# Fitting a nanobody to a response regulator receiver domain

How does a binder grip a surface where greasy side chains and exposed backbone lie among acidic groups? Covering hydrocarbon is generally favorable, but stripping water from a charge is costly unless a partner takes its place. That is the problem posed by this site on a response regulator receiver domain-containing protein.

Target sequence: MYYSCAIVDDEQHAIDVLLDYIEDTHFLRLADAFDNPVDALKTISAGDQIDFLFLDIDMDGMKGTELSQHLRSKARFVIYASSHLENEVRRIDSNFECYLGKPISMKRFTGTIDKLLRLNNLPMNN

Starting nanobody: DVQLQESGGGLVQAGGSLRLSCAASGSTVRPYIMGWWRQAPGKEREFVARIDRQGFTNLADSVKGRFTISIDSAENTLALQMNRLKPEDTAVYYCFAFLRKHYWGQGTQVTVSS

The two are predicted to dock like this:
Amino acid sequence: MYYSCAIVDDEQHAIDVLLDYIEDTHFLRLADAFDNPVDALKTISAGDQIDFLFLDIDMDGMKGTELSQHLRSKARFVIYASSHLENEVRRIDSNFECYLGKPISMKRFTGTIDKLLRLNNLPMNN
Amino acid sequence: DVQLQESGGGLVQAGGSLRLSCAASGSTVRPYIMGWWRQAPGKEREFVARIDRQGFTNLADSVKGRFTISIDSAENTLALQMNRLKPEDTAVYYCFAFLRKHYWGQGTQVTVSS
Repeated sequence: MYYSCAIVDDEQHAIDVLLDYIEDTHFLRLADAFDNPVDALKTISAGDQIDFLFLDIDMDGMKGTELSQHLRSKARFVIYASSHLENEVRRIDSNFECYLGKPISMKRFTGTIDKLLRLNNLPMNN
Repeated sequence: DVQLQESGGGLVQAGGSLRLSCAASGSTVRPYIMGWWRQAPGKEREFVARIDRQGFTNLADSVKGRFTISIDSAENTLALQMNRLKPEDTAVYYCFAFLRKHYWGQGTQVTVSS
């Protein structure tokens, strides 16, 4: 079984980091990647649900916290991938599920995914 | 760099079918995602369908049950089978591929008459 992932971040380096980590995690697959929030909104709203949605917060056109509000029913887990400190993110969106502070290590990436799956009784092996 | 070339567009009566193709070249690395977007004149572009490396597909709700997306890895060709076409499907259809960034074809016109 694969869990689907989507990345929304207007910085190419940030997309590359998460893409590499998803590719290196055998039970994950990349379902989509977007360098702007408007394309992400149109695509994800129109299609099937995503298991893990990784959102940058500060993007041109629409903040990731606003995008998250529109996509809540289309994402099982929303993870903010941000250069902001966690307490700053909570001030903006007090109800987010998870946070990954940039720069993101593989250890913190996998730890966050494993924690979300474990706490929700979801399998990691197929 | 990935080069994408669409074909198979044309004029068709409502209720008819078309099969679009997209040939990818210029890279030996297979894209993570390939798919289709469309844009009608004066309207914003709209997601249609995509397929990933594992063969999972996602189609826009507006085309589910009518369109099928597939890839022939032997010929490195993406296809969109469009059945039961409606006038609202009229648009320029763009093939895309994602390999670290998005690559786009030049588009092929699909026109569905009443």

Every structure and every change in binding here is computed, not measured. Numbering runs sequentially along each chain, not by an antibody scheme. Each round makes replacements in the working design, the best binder so far, and only improvements carry forward.

## Round 1: D52E

Binder Asp52, in CDR2, forms a salt bridge with target Arg29. Evaluate D52E: better binder, worse binder, or equivalent?

Result: Equivalent, by prediction. Glu52 keeps the bridge and adds packing against target Arg29 and Ala31, with no evident benefit here.

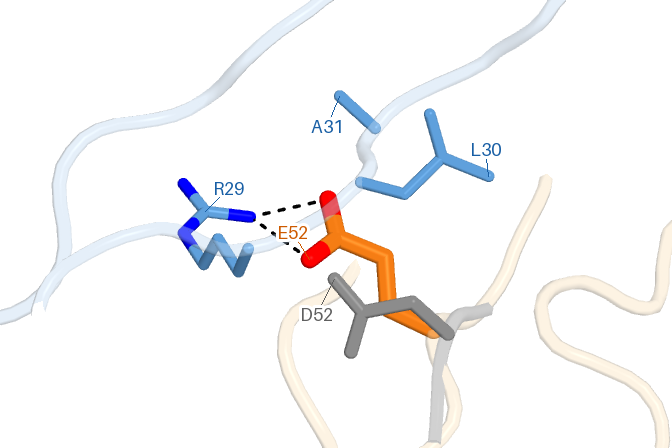
D52E beside target Arg29, Leu30 and Ala31, with the old side chain gray, the new one orange and target residues blue. Only one of the repeated predictions is pictured each time, with dashes for its possible hydrogen bonds; the discussion ignores those that don't recur across predictions.

## Round 2: R50K and F98M

Binder Arg50, in CDR2, pairs with target Asp32 and hydrogen-bonds to the Ala31 backbone. Phe98, in CDR3, rests on target Leu19, Leu30 and Ala33. If R50K and F98M are made, does binding suffer?

Result: No, predicted binding holds steady. Lys50 and Met98 keep those partners, probably because one preserves the charge and the other the hydrophobic character.

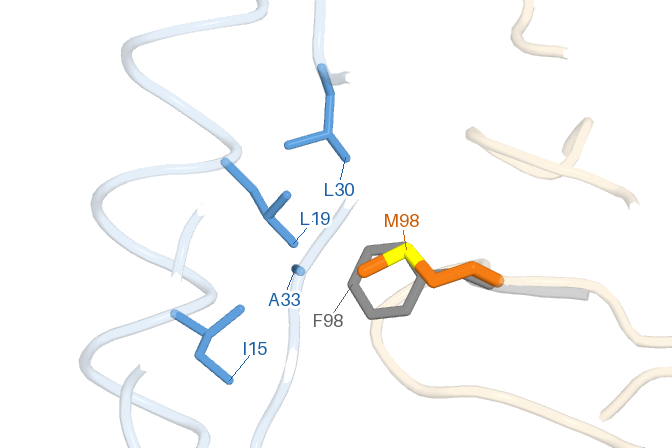
F98M among target Ile15, Leu19, Leu30 and Ala33.

## Round 3: Y32D

Binder Tyr32, in CDR1, lies against target Leu19 and Leu30 and hydrogen-bonds to Glu23. Is the Y32D variant predicted to bind more strongly?

Result: No, it appears comparable. The aspartate only grazes target Leu30, and binder Arg53 loses its bridge to target Glu23. The contacts do not explain why this costs so little.

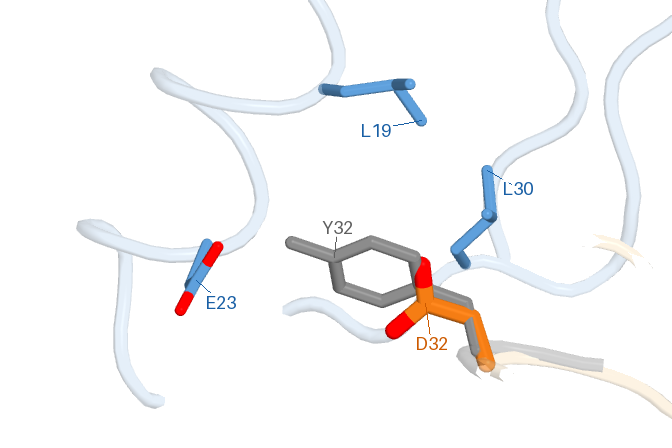
Y32D near target Leu19, Glu23 and Leu30.

## Round 4: R100G

Binder Arg100, in CDR3, bridges target Asp16 and Asp20, touches Leu19 and hydrogen-bonds through its backbone to Gln12. Does R100G reduce binding?

Result: Yes, predicted binding falls sharply, and the complex cannot be modelled reliably. Glycine probably leaves the acidic helix without a countercharge, and may also loosen the binder's loop.

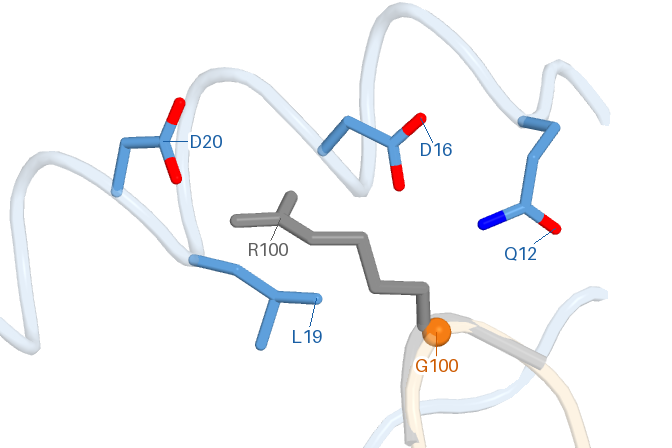
R100G with target Gln12, Asp16, Leu19 and Asp20.

## Round 5: R50F and N58K

In CDR2, Arg50 engages target Ala31 and Asp32, while Asn58 hydrogen-bonds to the backbone of target Asp48. How does binding shift if the binder takes on R50F and N58K?

Result: It is predicted to weaken greatly, and no trustworthy arrangement emerges. Phenylalanine cannot supply arginine's polar bonds, but either replacement could be responsible.

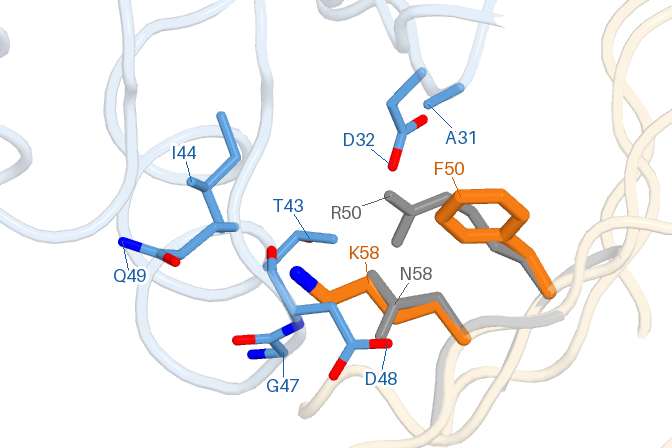
R50F and N58K, laid onto the earlier design's pose, near target Ala31, Asp32 and Asp48.

## Round 6: Y32W and D52E

Binder Tyr32 meets target Leu19, Glu23 and Leu30, and binder Asp52 pairs with target Arg29. Evaluate Y32W with D52E: better binder, worse binder, or equivalent?

Result: A better binder, as computed, and both replacements enter the working design. Trp32 gives up the hydrogen bond but reaches target Ile22, while Glu52 lies along target Arg29, Leu30 and Ala31. Since D52E alone changes little, the gain seems to need tryptophan, perhaps in cooperation with glutamate.

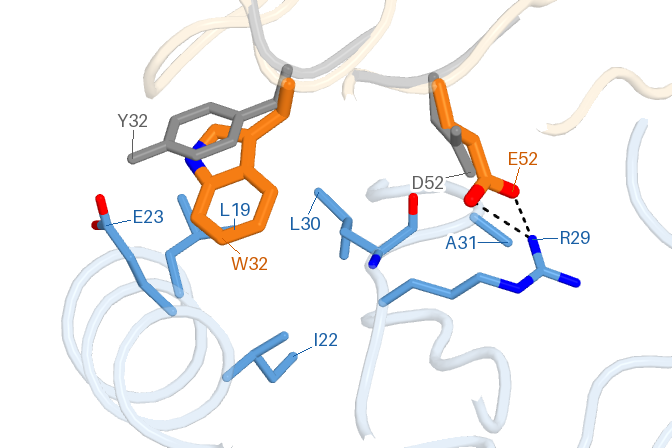
Y32W and D52E with target Leu19, Ile22, Glu23, Arg29, Leu30 and Ala31.

## Round 7: F56L

Binder Phe56, in CDR2, sits against target Tyr2 and Arg29. If F56L is made, does binding suffer?

Result: Yes, predicted binding suffers badly. Leu56 still meets target Arg29 but loses Tyr2, and binder Arg45 loses its bridge to target Asp39. A broad aromatic ring probably spans this patch as leucine cannot.

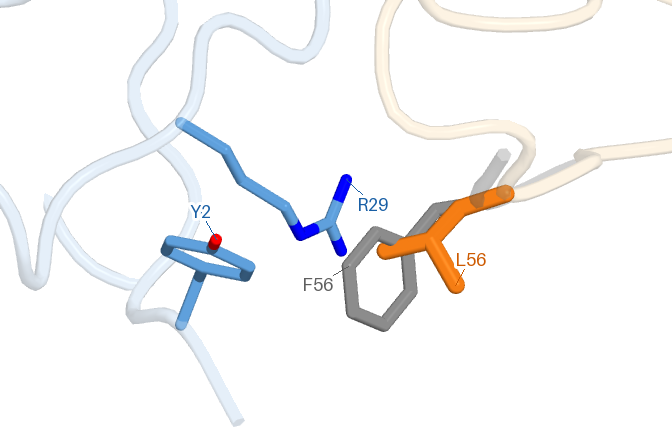
F56L beside target Tyr2 and Arg29.

## Round 8: N58S and L59N

In CDR2, Asn58 bonds to the backbone of target Asp48, and Leu59 brushes target Ala46 and Gly47. Is the variant with N58S and L59N predicted to bind more strongly?

Result: Yes, it appears to, and both are kept. Ser58 hydrogen-bonds to the side chain of target Asp48, while Asn59 stays peripheral. A smaller residue at 58 may suit this target loop, though the credit cannot be divided.

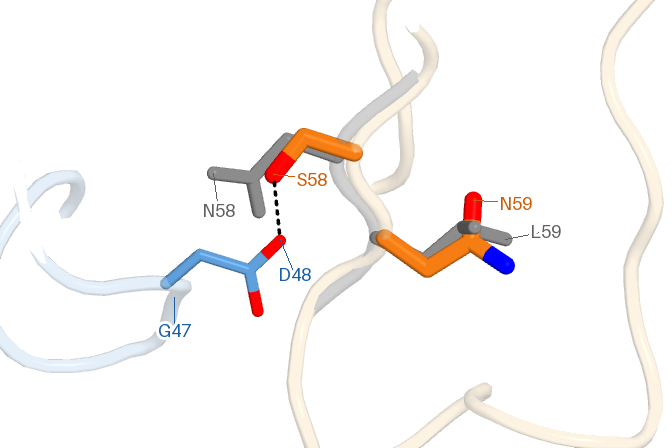
N58S and L59N near target Gly47 and Asp48.

## Round 9: I33V

Binder Ile33, in CDR1, covers target Leu30, Ala31 and Asp32. Does I33V reduce binding?

Result: No, modelled binding holds. Val33 retains only target Leu30, and binder Arg50 loses its bridge to target Asp32, suggesting some slack in this region.

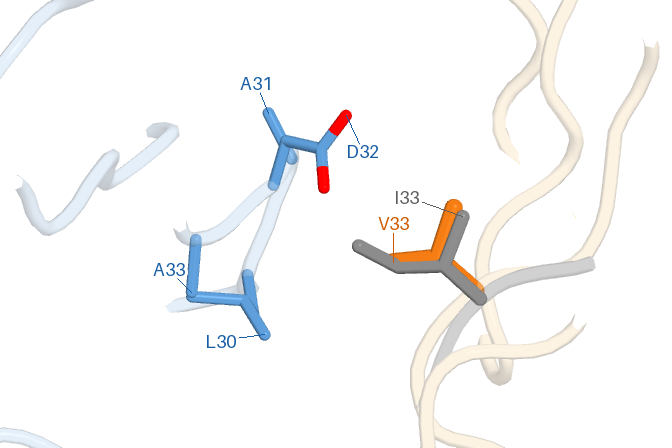
I33V against target Leu30 through Ala33.

## Round 10: R50D and E52S

Binder Arg50 pairs with target Asp32, and binder Glu52 with target Arg29. How does binding shift with R50D and E52S?

Result: It is expected to weaken severely, with no dependable structure to inspect. Plausibly, Asp50 repels target Asp32 while Ser52 forfeits a salt bridge and packing, but the effects are not separated.

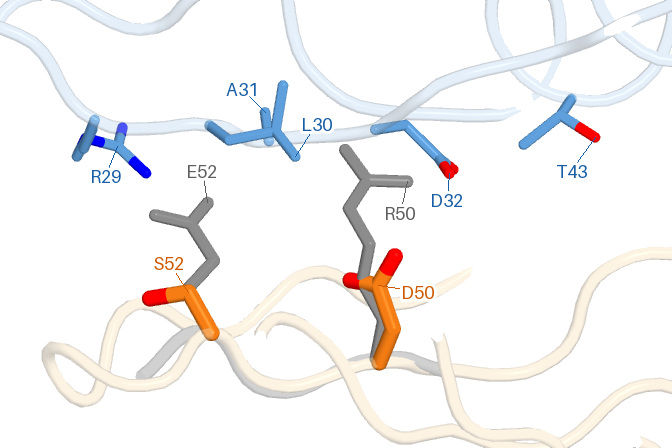
R50D and E52S, laid onto the earlier design's pose, near target Arg29 through Asp32.

## Round 11: S58L

Binder Ser58 hydrogen-bonds to target Asp48. Evaluate S58L: better binder, worse binder, or equivalent?

Result: A worse binder, by prediction. Leu58 merely skims target Gly47 and Asp48, and framework Trp37 and Phe47 part from target Asp39 and Thr43. The added bulk may nudge this side of the nanobody away.

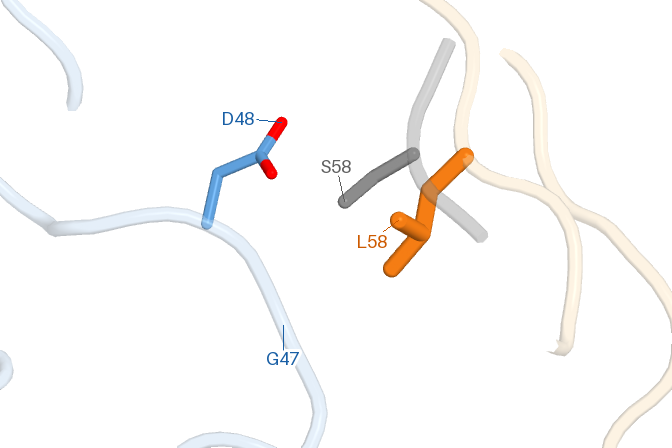
S58L beside target Gly47 and Asp48.

## Round 12: E52D

Binder Glu52 bridges target Arg29 and lies along Leu30 and Ala31. If E52D restores the original residue, does binding suffer?

Result: Yes, computed binding suffers. Asp52 keeps the bridge but loses the packing. Glutamate's extra length apparently matters in the working design, although it makes little difference in the starting one.

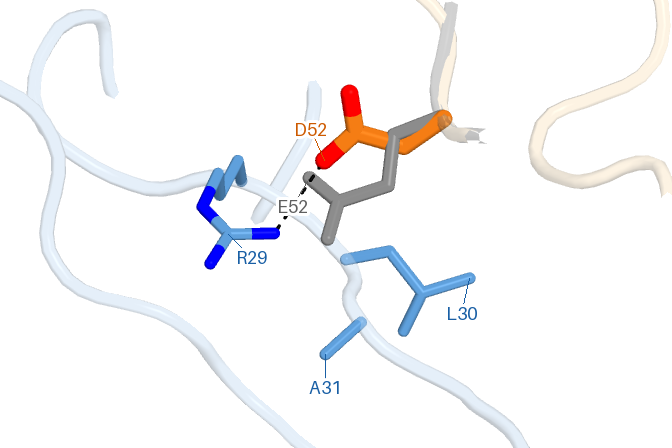
E52D with target Arg29, Leu30 and Ala31.

## Round 13: S58G

Return to binder Ser58 and its hydrogen bond to target Asp48. Is the S58G variant predicted to bind more strongly?

Result: No, it appears comparable. Gly58 makes no lasting contact with the target, which suggests that small size matters more here than the hydrogen bond.

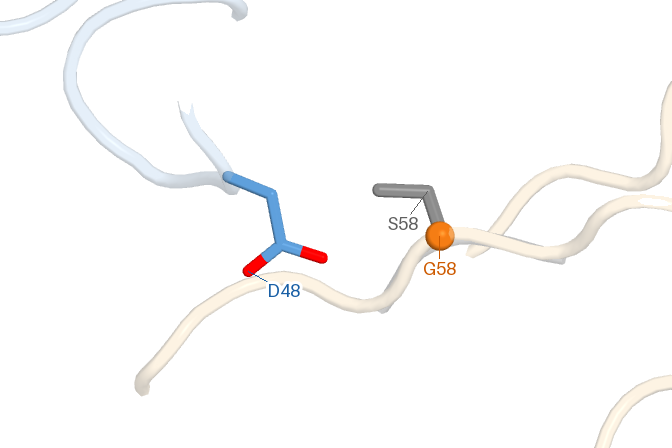
S58G beside target Asp48.

## Round 14: F56V and F98P

Binder Phe56 touches target Tyr2 and Arg29, while binder Phe98 covers target Leu19, Leu30 and Ala33. Do F56V and F98P reduce binding?

Result: Yes, they reduce predicted binding drastically, and no convincing complex forms. Round 7 suggests that losing the ring at 56 could suffice, though proline may also distort CDR3.

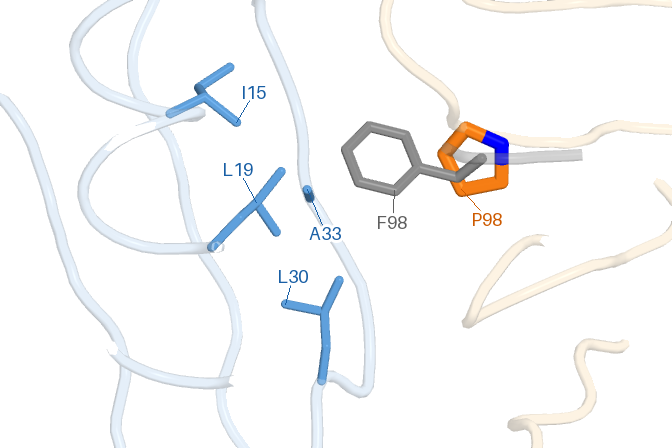
F98P, laid onto the earlier design's pose, among target Ile15, Leu19, Leu30 and Ala33.

## Round 15: I33L and S58Y

Binder Ile33 rests on target Leu30, Ala31 and Asp32, and binder Ser58 bonds to target Asp48. How does binding shift with I33L and S58Y?

Result: It is predicted to weaken. Leu33 keeps the same partners, and Tyr58 leans on target Asp48 and hydrogen-bonds to Arg29, but binder Asp61 loses its backbone bond to target Ala46. Bulk at 58 is again a suspect, though I33L may contribute.

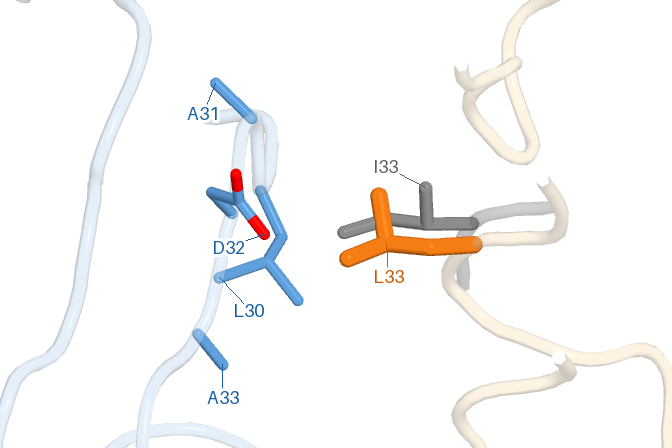
I33L against target Leu30 through Ala33.

## Round 16: H102K

Binder His102, in CDR3, makes only glancing contact with target Asp32 and Ala33. Evaluate H102K: better binder, worse binder, or equivalent?

Result: A better binder, as modelled, and H102K joins the working design. Lys102 forms a salt bridge with target Asp32 and hydrogen-bonds to the Ala33 backbone. Its reach and dependable positive charge likely suit this acidic spot better than mostly neutral histidine.

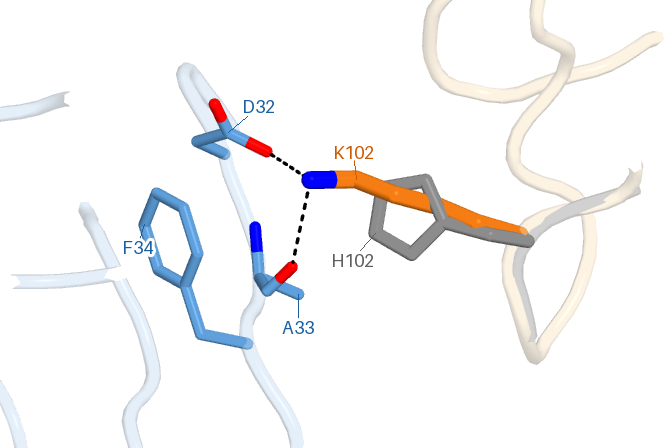
H102K near target Asp32, Ala33 and Phe34.

## Round 17: W32I

Binder Trp32 spreads across target Leu19, Ile22, Glu23 and Leu30. If W32I is made, does binding suffer?

Result: No, it is expected to hold steady. Ile32 touches only target Leu19 and Leu30, so tryptophan's wider footprint seems dispensable in this design.

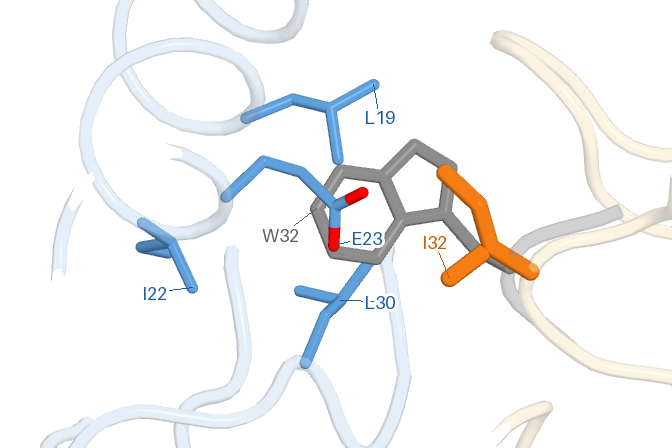
W32I with target Leu19, Ile22, Glu23 and Leu30.

## What this target wants

The best design carries Y32W, D52E, N58S, L59N and H102K, and is predicted to bind far better than the starting nanobody.

Final sequence: DVQLQESGGGLVQAGGSLRLSCAASGSTVRPWIMGWWRQAPGKEREFVARIERQGFTSNADSVKGRFTISIDSAENTLALQMNRLKPEDTAVYYCFAFLRKKYWGQGTQVTVSS

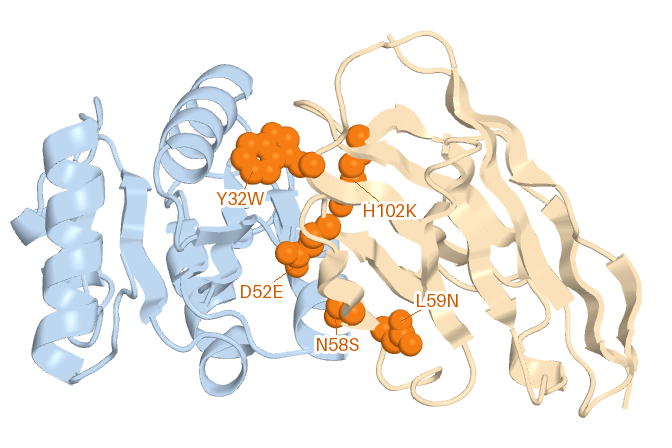
The final complex, with the target pale blue, the binder pale orange and side chains that differ from the start as orange spheres.

The predictions favor positive side chains facing the target's acids: binder Arg100 at target Asp16 and Asp20, and binder Lys102, with arginine or lysine at 50, around target Asp32. Near target Arg29, they favor the binder's aromatic Phe56 and, once the other replacements are present, glutamate at 52.

The binder positions over target Leu19 and Leu30 are more forgiving. Position 32 accepts varied side chains, 33 tolerates valine, and 98 tolerates methionine, at least alongside R50K.

The predictions argue against removing the charge at 100, trading the ring at 56 for a smaller aliphatic group and, on the evidence of paired replacements only, giving up the positive charge at 50. At binder position 58, beside the target's Asp48 loop, they favor avoiding bulk and staying as small as serine or glycine.